The target is a plasmid stabilization protein from Methylosinus.

Target sequence: MARLVVTKLAEADLAGILAGVASEAGVGTAEKYCARFESFFDRLSVYPESYPTRPSLGSHIRVGVVFPYLVIYRHDAAEDMIGVLRILHGRRDITRDLLRA

Starting nanobody, numbered sequentially along the chain: QVQLQESGGGLVQAGGSLRLSCAVSGSGVNIYFLGWYRQAPGKQREFVASISRYGVIFYRDSVKGRFTISRDNAKNTVYLQMNSLKPEDTAVYYCNAKTTGGGLGGPPKEYWGQGTQVTVSS

A model of the two together, with the target as the first chain:
């Protein structure tokens, strides 16, 4: 299994998402989304290359989905490490500046 | 396996304060929420407060401003500071941990403490 690290930026993204969901739809819904993200991270640790690369965003950058959110990550195969870089709503424009690639 | 041990319950007069503690022990699990639920006699267990592994905090509306949840990661302990207690806060308070099944793809799991009684007299 790959080691998975959630960066400070991705942690902040998650915190904002969960707070927003709790405000709009209640704490129970926010907990459901958190469980979906954590389950996604567990599966990603087993299958790091489940999602295609997106070279326009940087070397080894891949984009996963926890609908409606995109999970932007990098897989370092040599170190068997996953860095979760950002978690953004699927309607948002994604640029290299957001990823610090 | 996760084990949860509550402490700090008791009898207090209305307007008083109590601090609940929940010691979390166990190995090899990803705990993504820690929190408190309560159950009064004849009622369903209800959410009180939770804190995510990323520091996001949620409260039941009726306890906002009176209760404060916090976490000490070094001690693996979650706390509930309860101020301005009311008789309607009387309940058994349960610590709850929500975990992932790990990298093996198992379902998320919940763990519960045995509960600690809080009684608020008028």

Every structure and binding outcome here is computed, not measured.

## Position 54

Arginine in place of Tyr54, in the nanobody's CDR2, gives a predicted gain. Tyrosine lies against target Glu11 and Leu14 and hydrogen-bonds to Glu38. Arginine instead meets target Phe41 and forms a salt bridge with Glu38, while nanobody Arg53 gains one with target Asp42. Positive charge probably suits this acidic patch. The mutant becomes the running best.

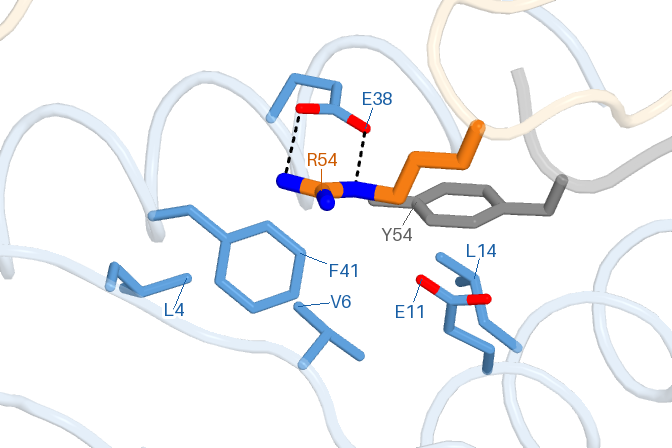
Arginine (orange) in place of Tyr54 (gray), with target Glu11, Leu14, Glu38 and Phe41 in blue. Throughout, dashed lines are the polar contacts of just the one model drawn; only those that persist from model to model count as bonds in the text.

## Position 56

Threonine in place of Val56, in CDR2, leaves computed binding about level. The similarly sized but more polar side chain keeps target Leu18 and loses Ala15, apparently at little cost. The running best stands.

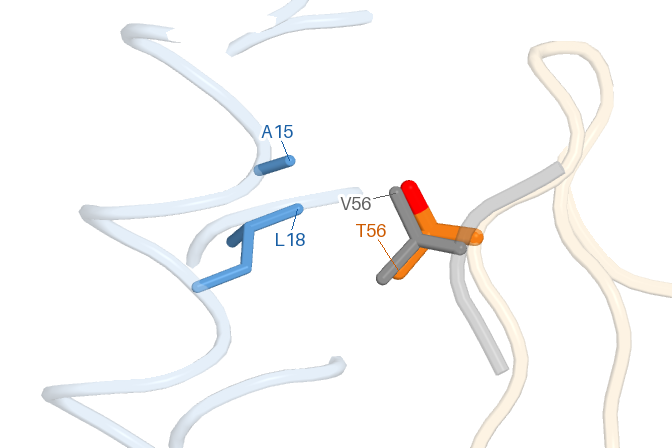
Threonine in place of Val56, beside target Ala15 and Leu18.

## Positions 53, 54 and 58

With asparagine in place of Arg53, valine in place of Arg54 and tyrosine in place of Phe58, all in CDR2, computed binding drops sharply. The mutant cannot be placed reliably and is dropped. It removes the arginines' salt bridges to target Glu38 and Asp42 and adds a hydroxyl to a ring facing nonpolar Leu18, Ala22, Val27 and Ala30. Either could hurt.

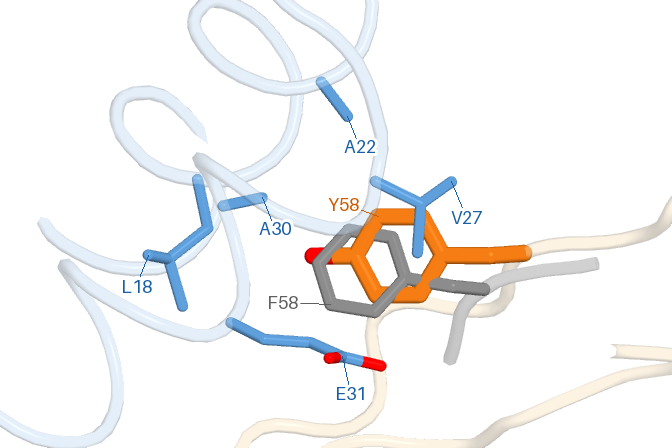
Tyrosine in place of Phe58, near target Leu18, Ala22, Val27 and Ala30.

## Position 52

Tryptophan in place of Ser52, in CDR2, makes no clear predicted difference. Serine only grazes target Cys34, whereas the large ring covers Leu18, Ala30, Glu31 and Cys34. Losses nearby may offset this, including the hydrogen bond from nanobody Ser50 to target Glu31. The running best is unchanged.

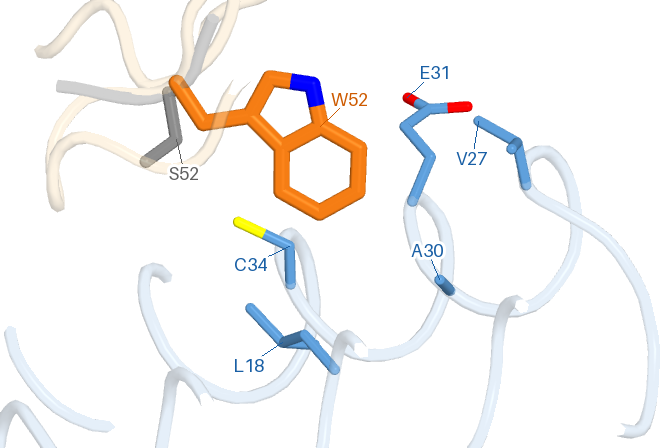
Tryptophan in place of Ser52, among target Leu18, Ala30, Glu31 and Cys34.

## Position 56 again

A mutant with isoleucine in place of Val56 is predicted to bind about equally well. The longer side chain trades target Ala15 for Leu14 and keeps Leu18, suggesting some tolerance for similar shapes here. Valine stays.

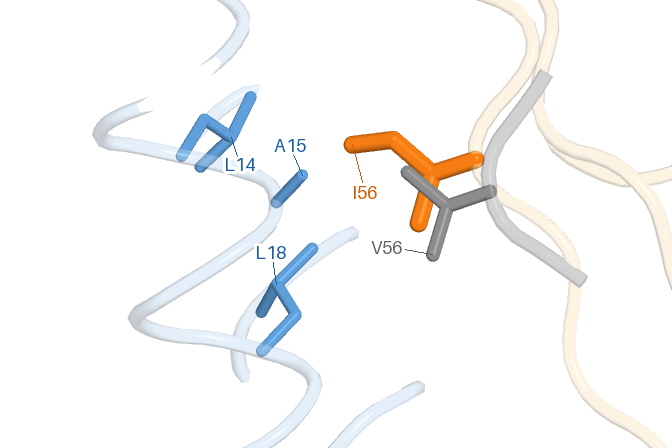
Isoleucine in place of Val56, beside target Leu14, Ala15 and Leu18.

## Positions 52, 56 and 110

Tryptophan in place of Ser52, threonine in place of Val56 and aspartate in place of Glu110 are together predicted to stabilize the complex. Tryptophan again covers target Leu18, Ala30, Glu31 and Cys34, and nanobody Tyr32 gains a hydrogen bond to target Glu31. Threonine only skims the target, and position 110, in CDR3, makes no lasting contact with either side chain. The first two substitutions were neutral alone and the third is never isolated, so none can claim the credit. All three enter the running best.

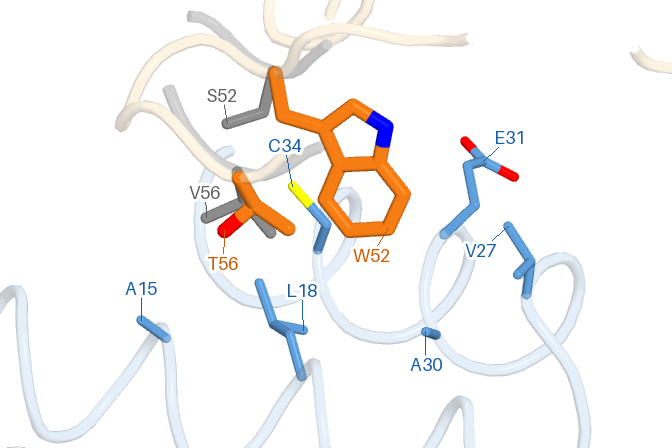
Tryptophan in place of Ser52 and threonine in place of Val56, with target Ala15, Leu18, Ala30, Glu31 and Cys34.

## Positions 33, 52 and 54

Leucine in place of Phe33, serine in place of Trp52 and tyrosine in place of Arg54 give a predicted loss. Leucine, in CDR1, keeps target Glu31 and adds Cys34. Serine gives up the ring's broad coverage, and tyrosine, although it touches more of the target, cannot form the salt bridge to Glu38. These two reversions are plausible causes, and the mutant is set aside.

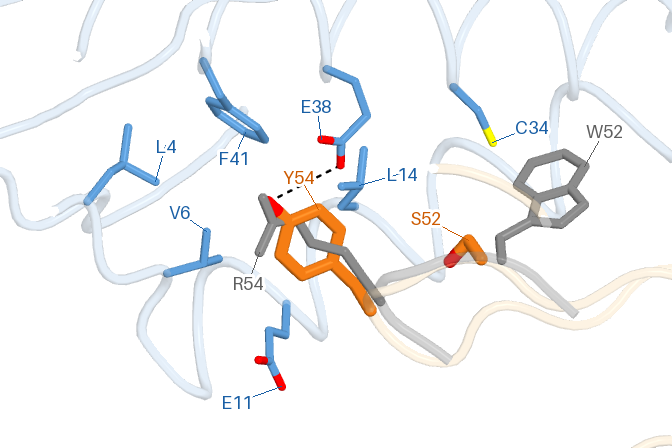
Tyrosine in place of Arg54 and serine in place of Trp52, near target Glu11, Leu14, Cys34, Glu38 and Phe41.

## Position 58

Histidine in place of Phe58 makes the nanobody much less likely to bind, by the model. Phenylalanine rests on target Ala22 and Val27, but histidine retains only Val27, and nanobody Tyr32 loses its hold on target Glu31. A smaller, polar ring is probably a poor cover for this hydrophobic surface. Phenylalanine stays.

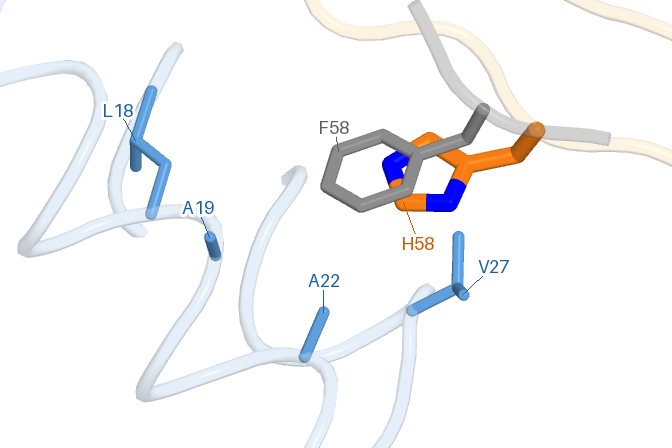
Histidine in place of Phe58, near target Leu18, Ala22 and Val27.

## Position 33

With leucine in place of Phe33 on its own, computed binding goes up. Both side chains touch target Glu31, so the explanation may lie with the neighbors. Nanobody Trp52 leaves target Ala30, reaches Leu14 and hydrogen-bonds to Glu38, while nanobody Ser50 takes over from Tyr32 in bonding to target Glu31. The smaller leucine may give the tryptophan room to settle. This mutant is now the running best.

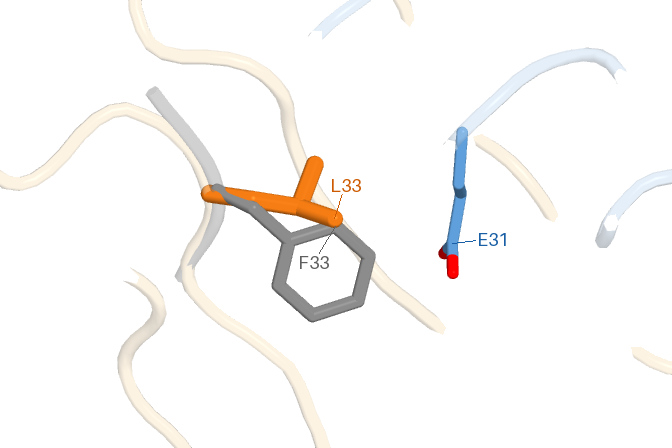
Leucine in place of Phe33, beside target Glu31.

## Positions 53, 102 and 103

A mutant carrying leucine in place of Arg53, threonine in place of Gly102 and isoleucine in place of Gly103 is predicted to bind worse. The salt bridge to target Glu38 disappears, as do the CDR3 glycines' faint contacts around target Asp42, and none of the new residues engages the target consistently. Lost charge or a stiffer loop could be responsible. Nothing is kept.

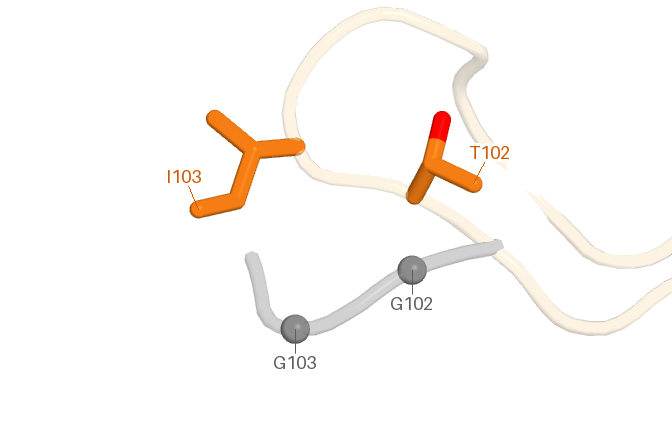
Threonine in place of Gly102 and isoleucine in place of Gly103, with the old binder laid onto the new pose and no target residue close enough to draw.

## Positions 54, 102 and 103

Asparagine in place of Arg54, asparagine in place of Gly102 and valine in place of Gly103 bring a large predicted loss. No dependable binding arrangement emerges. In the running best, which stands, Arg54 pairs with target Glu11 and Glu38, something short, neutral asparagine cannot reproduce. Losing the flexible glycines may also matter.

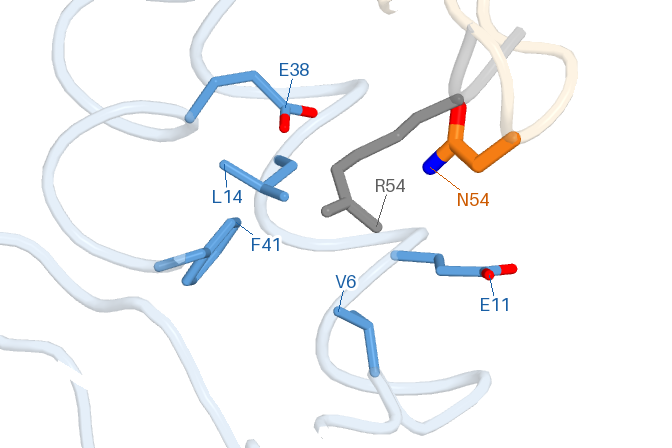
Asparagine in place of Arg54, near target Glu11, Glu38 and Phe41.

## Positions 32, 52 and 104

Threonine in place of Tyr32, isoleucine in place of Trp52 and alanine in place of Leu104 are predicted to destabilize the complex severely. The mutant's position is uncertain, and it is discarded. Tyr32, in CDR1, had covered target Cys34, Ala35 and Glu38, and Trp52 had spanned Leu14 to Glu38. Removing both rings probably matters more than trimming Leu104, in CDR3, which only brushed target Val46 and Tyr47.

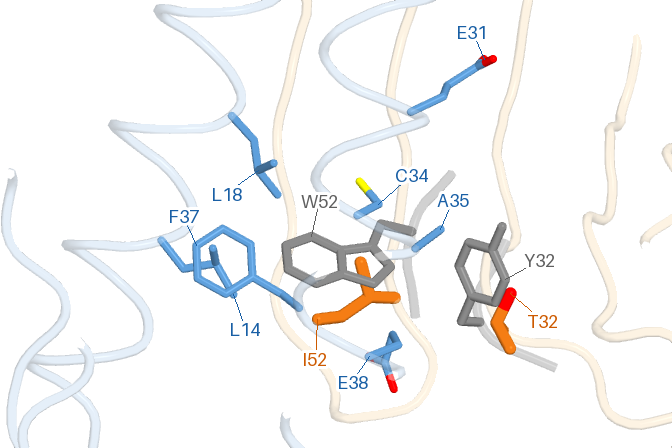
Isoleucine in place of Trp52 and threonine in place of Tyr32, with target Leu14, Leu18, Cys34, Ala35 and Glu38.

## Positions 33, 53 and 58

Computed binding falls steeply with lysine in place of Leu33, histidine in place of Arg53 and tyrosine in place of Phe58. The model finds no convincing complex, so it is unknown whether lysine could pair with target Glu31. Mostly neutral histidine likely forfeits the salt bridge to target Glu38, and tyrosine again brings a hydroxyl to a nonpolar patch. The running best remains.

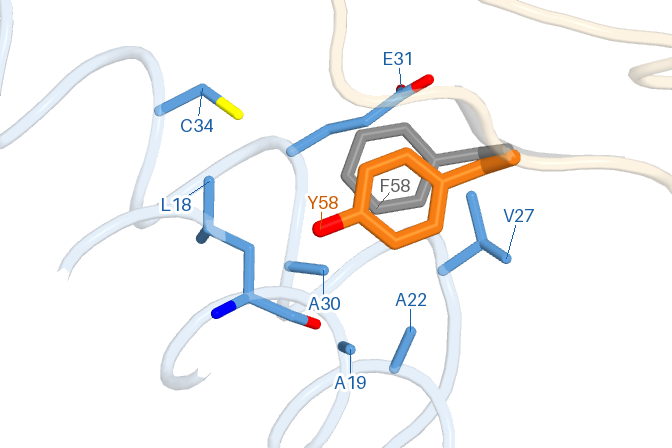
Tyrosine in place of Phe58, laid onto the earlier design's pose near target Leu18, Ala22, Val27 and Ala30.

## Positions 52, 56 and 58

With asparagine in place of Trp52, isoleucine in place of Thr56 and tryptophan in place of Phe58, the nanobody is predicted to bind far worse. Asparagine touches only target Cys34, surrendering Leu14, Leu18 and the hydrogen bond to Glu38. Isoleucine trades target Leu18 for Ala15, and the bulkier ring at 58 loses Ala22 and Glu31. Thinner hydrophobic coverage is a likely cause, and none of these is retained.

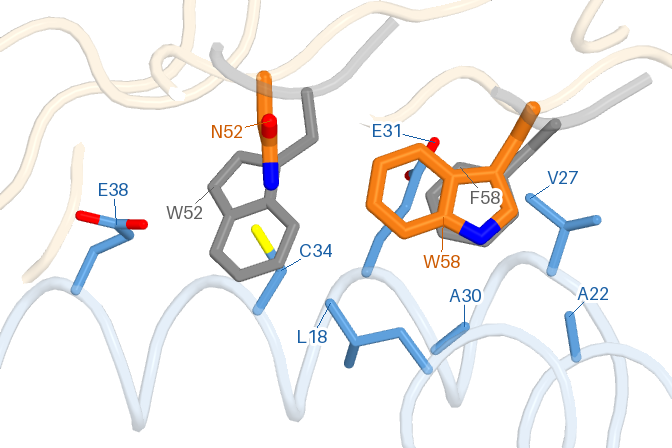
Tryptophan in place of Phe58 and asparagine in place of Trp52, with target Leu18, Ala22, Val27, Cys34 and Glu38.

## Positions 52, 53 and 104

Glutamate in place of Trp52, tryptophan in place of Arg53 and phenylalanine in place of Leu104 make binding far less likely, by the model. The mutant has no trustworthy placement and is dropped. It puts negative charge near target Glu38 and Leu18 while removing a positive partner for Glu38, which plausibly outweighs any change at peripheral position 104.

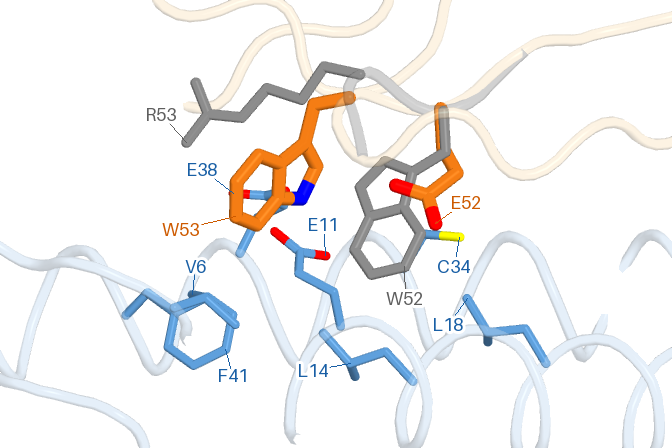
Glutamate in place of Trp52 and tryptophan in place of Arg53, laid onto the earlier design's pose near target Leu14, Leu18, Cys34 and Glu38.

## Position 58 again

Leucine in place of Phe58 sends computed binding down. It keeps target Val27 and Ala30 but loses Leu18, Ala22, Glu31 and Cys34. Hydrophobicity alone seems insufficient without the ring's breadth, and phenylalanine stays.

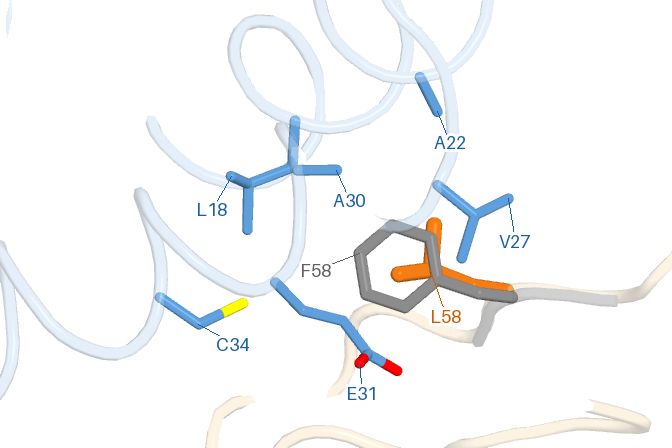
Leucine in place of Phe58, among target Leu18, Ala22, Val27, Ala30, Glu31 and Cys34.

## Positions 30, 58 and 98

Tyrosine in place of Asn30, lysine in place of Phe58 and glutamine in place of Lys98 produce a heavy predicted loss. The model cannot settle on a complex. Asn30, in CDR1, and Lys98, in CDR3, had only glancing contacts with the target's acidic residues, so putting charge on the hydrophobic patch at 58 is the leading suspect, though it is not isolated. The running best holds.

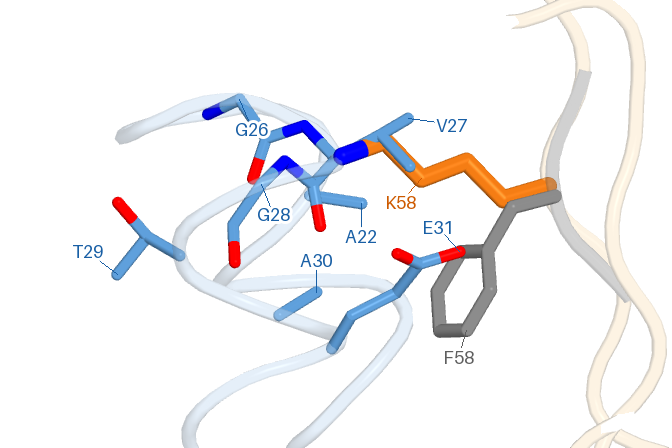
Lysine in place of Phe58, laid onto the earlier design's pose near target Ala22, Val27, Ala30 and Glu31.

## What the predictions favor

The best design overall carries Leu33, Trp52, Arg54, Thr56 and Asp110, and is predicted to bind far better than the starting nanobody, with a confidently modelled interface.

Final sequence: QVQLQESGGGLVQAGGSLRLSCAVSGSGVNIYLLGWYRQAPGKQREFVASIWRRGTIFYRDSVKGRFTISRDNAKNTVYLQMNSLKPEDTAVYYCNAKTTGGGLGGPPKDYWGQGTQVTVSS

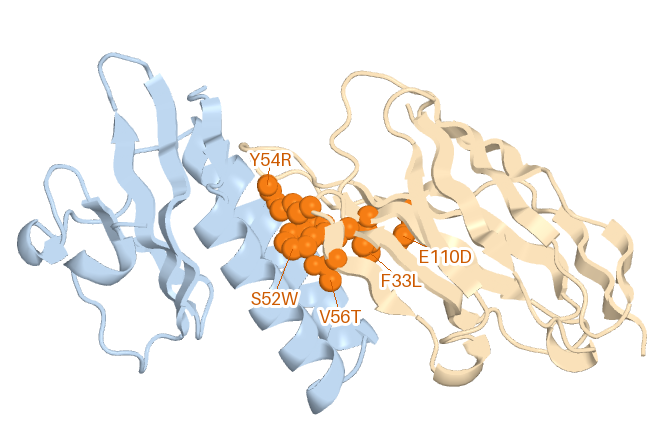
The final complex, with the target pale blue, the nanobody pale orange and the side chains that differ from the start as orange spheres.

The predictions favor a binder that covers the target's hydrophobic helical surface and meets the adjoining glutamates with positive charge. CDR2 does most of this. Phe58 spreads over target Leu18, Ala22, Val27 and Ala30, while Arg53 and Arg54 pair with target Glu38, and Arg54 also with Glu11. Trp52 links the two patches, though it is neutral when introduced alone. In its company, leucine is preferred to phenylalanine at 33, and position 56 tolerates small branched side chains. Nanobody Tyr32, Phe47, Ser50 and Thr100 complete the modelled interface.

Avoid polar or smaller side chains at 58, where even single substitutions bring predicted losses. Replacing either arginine or the established Trp52 also accompanies lower computed binding, although that evidence comes from combined substitutions.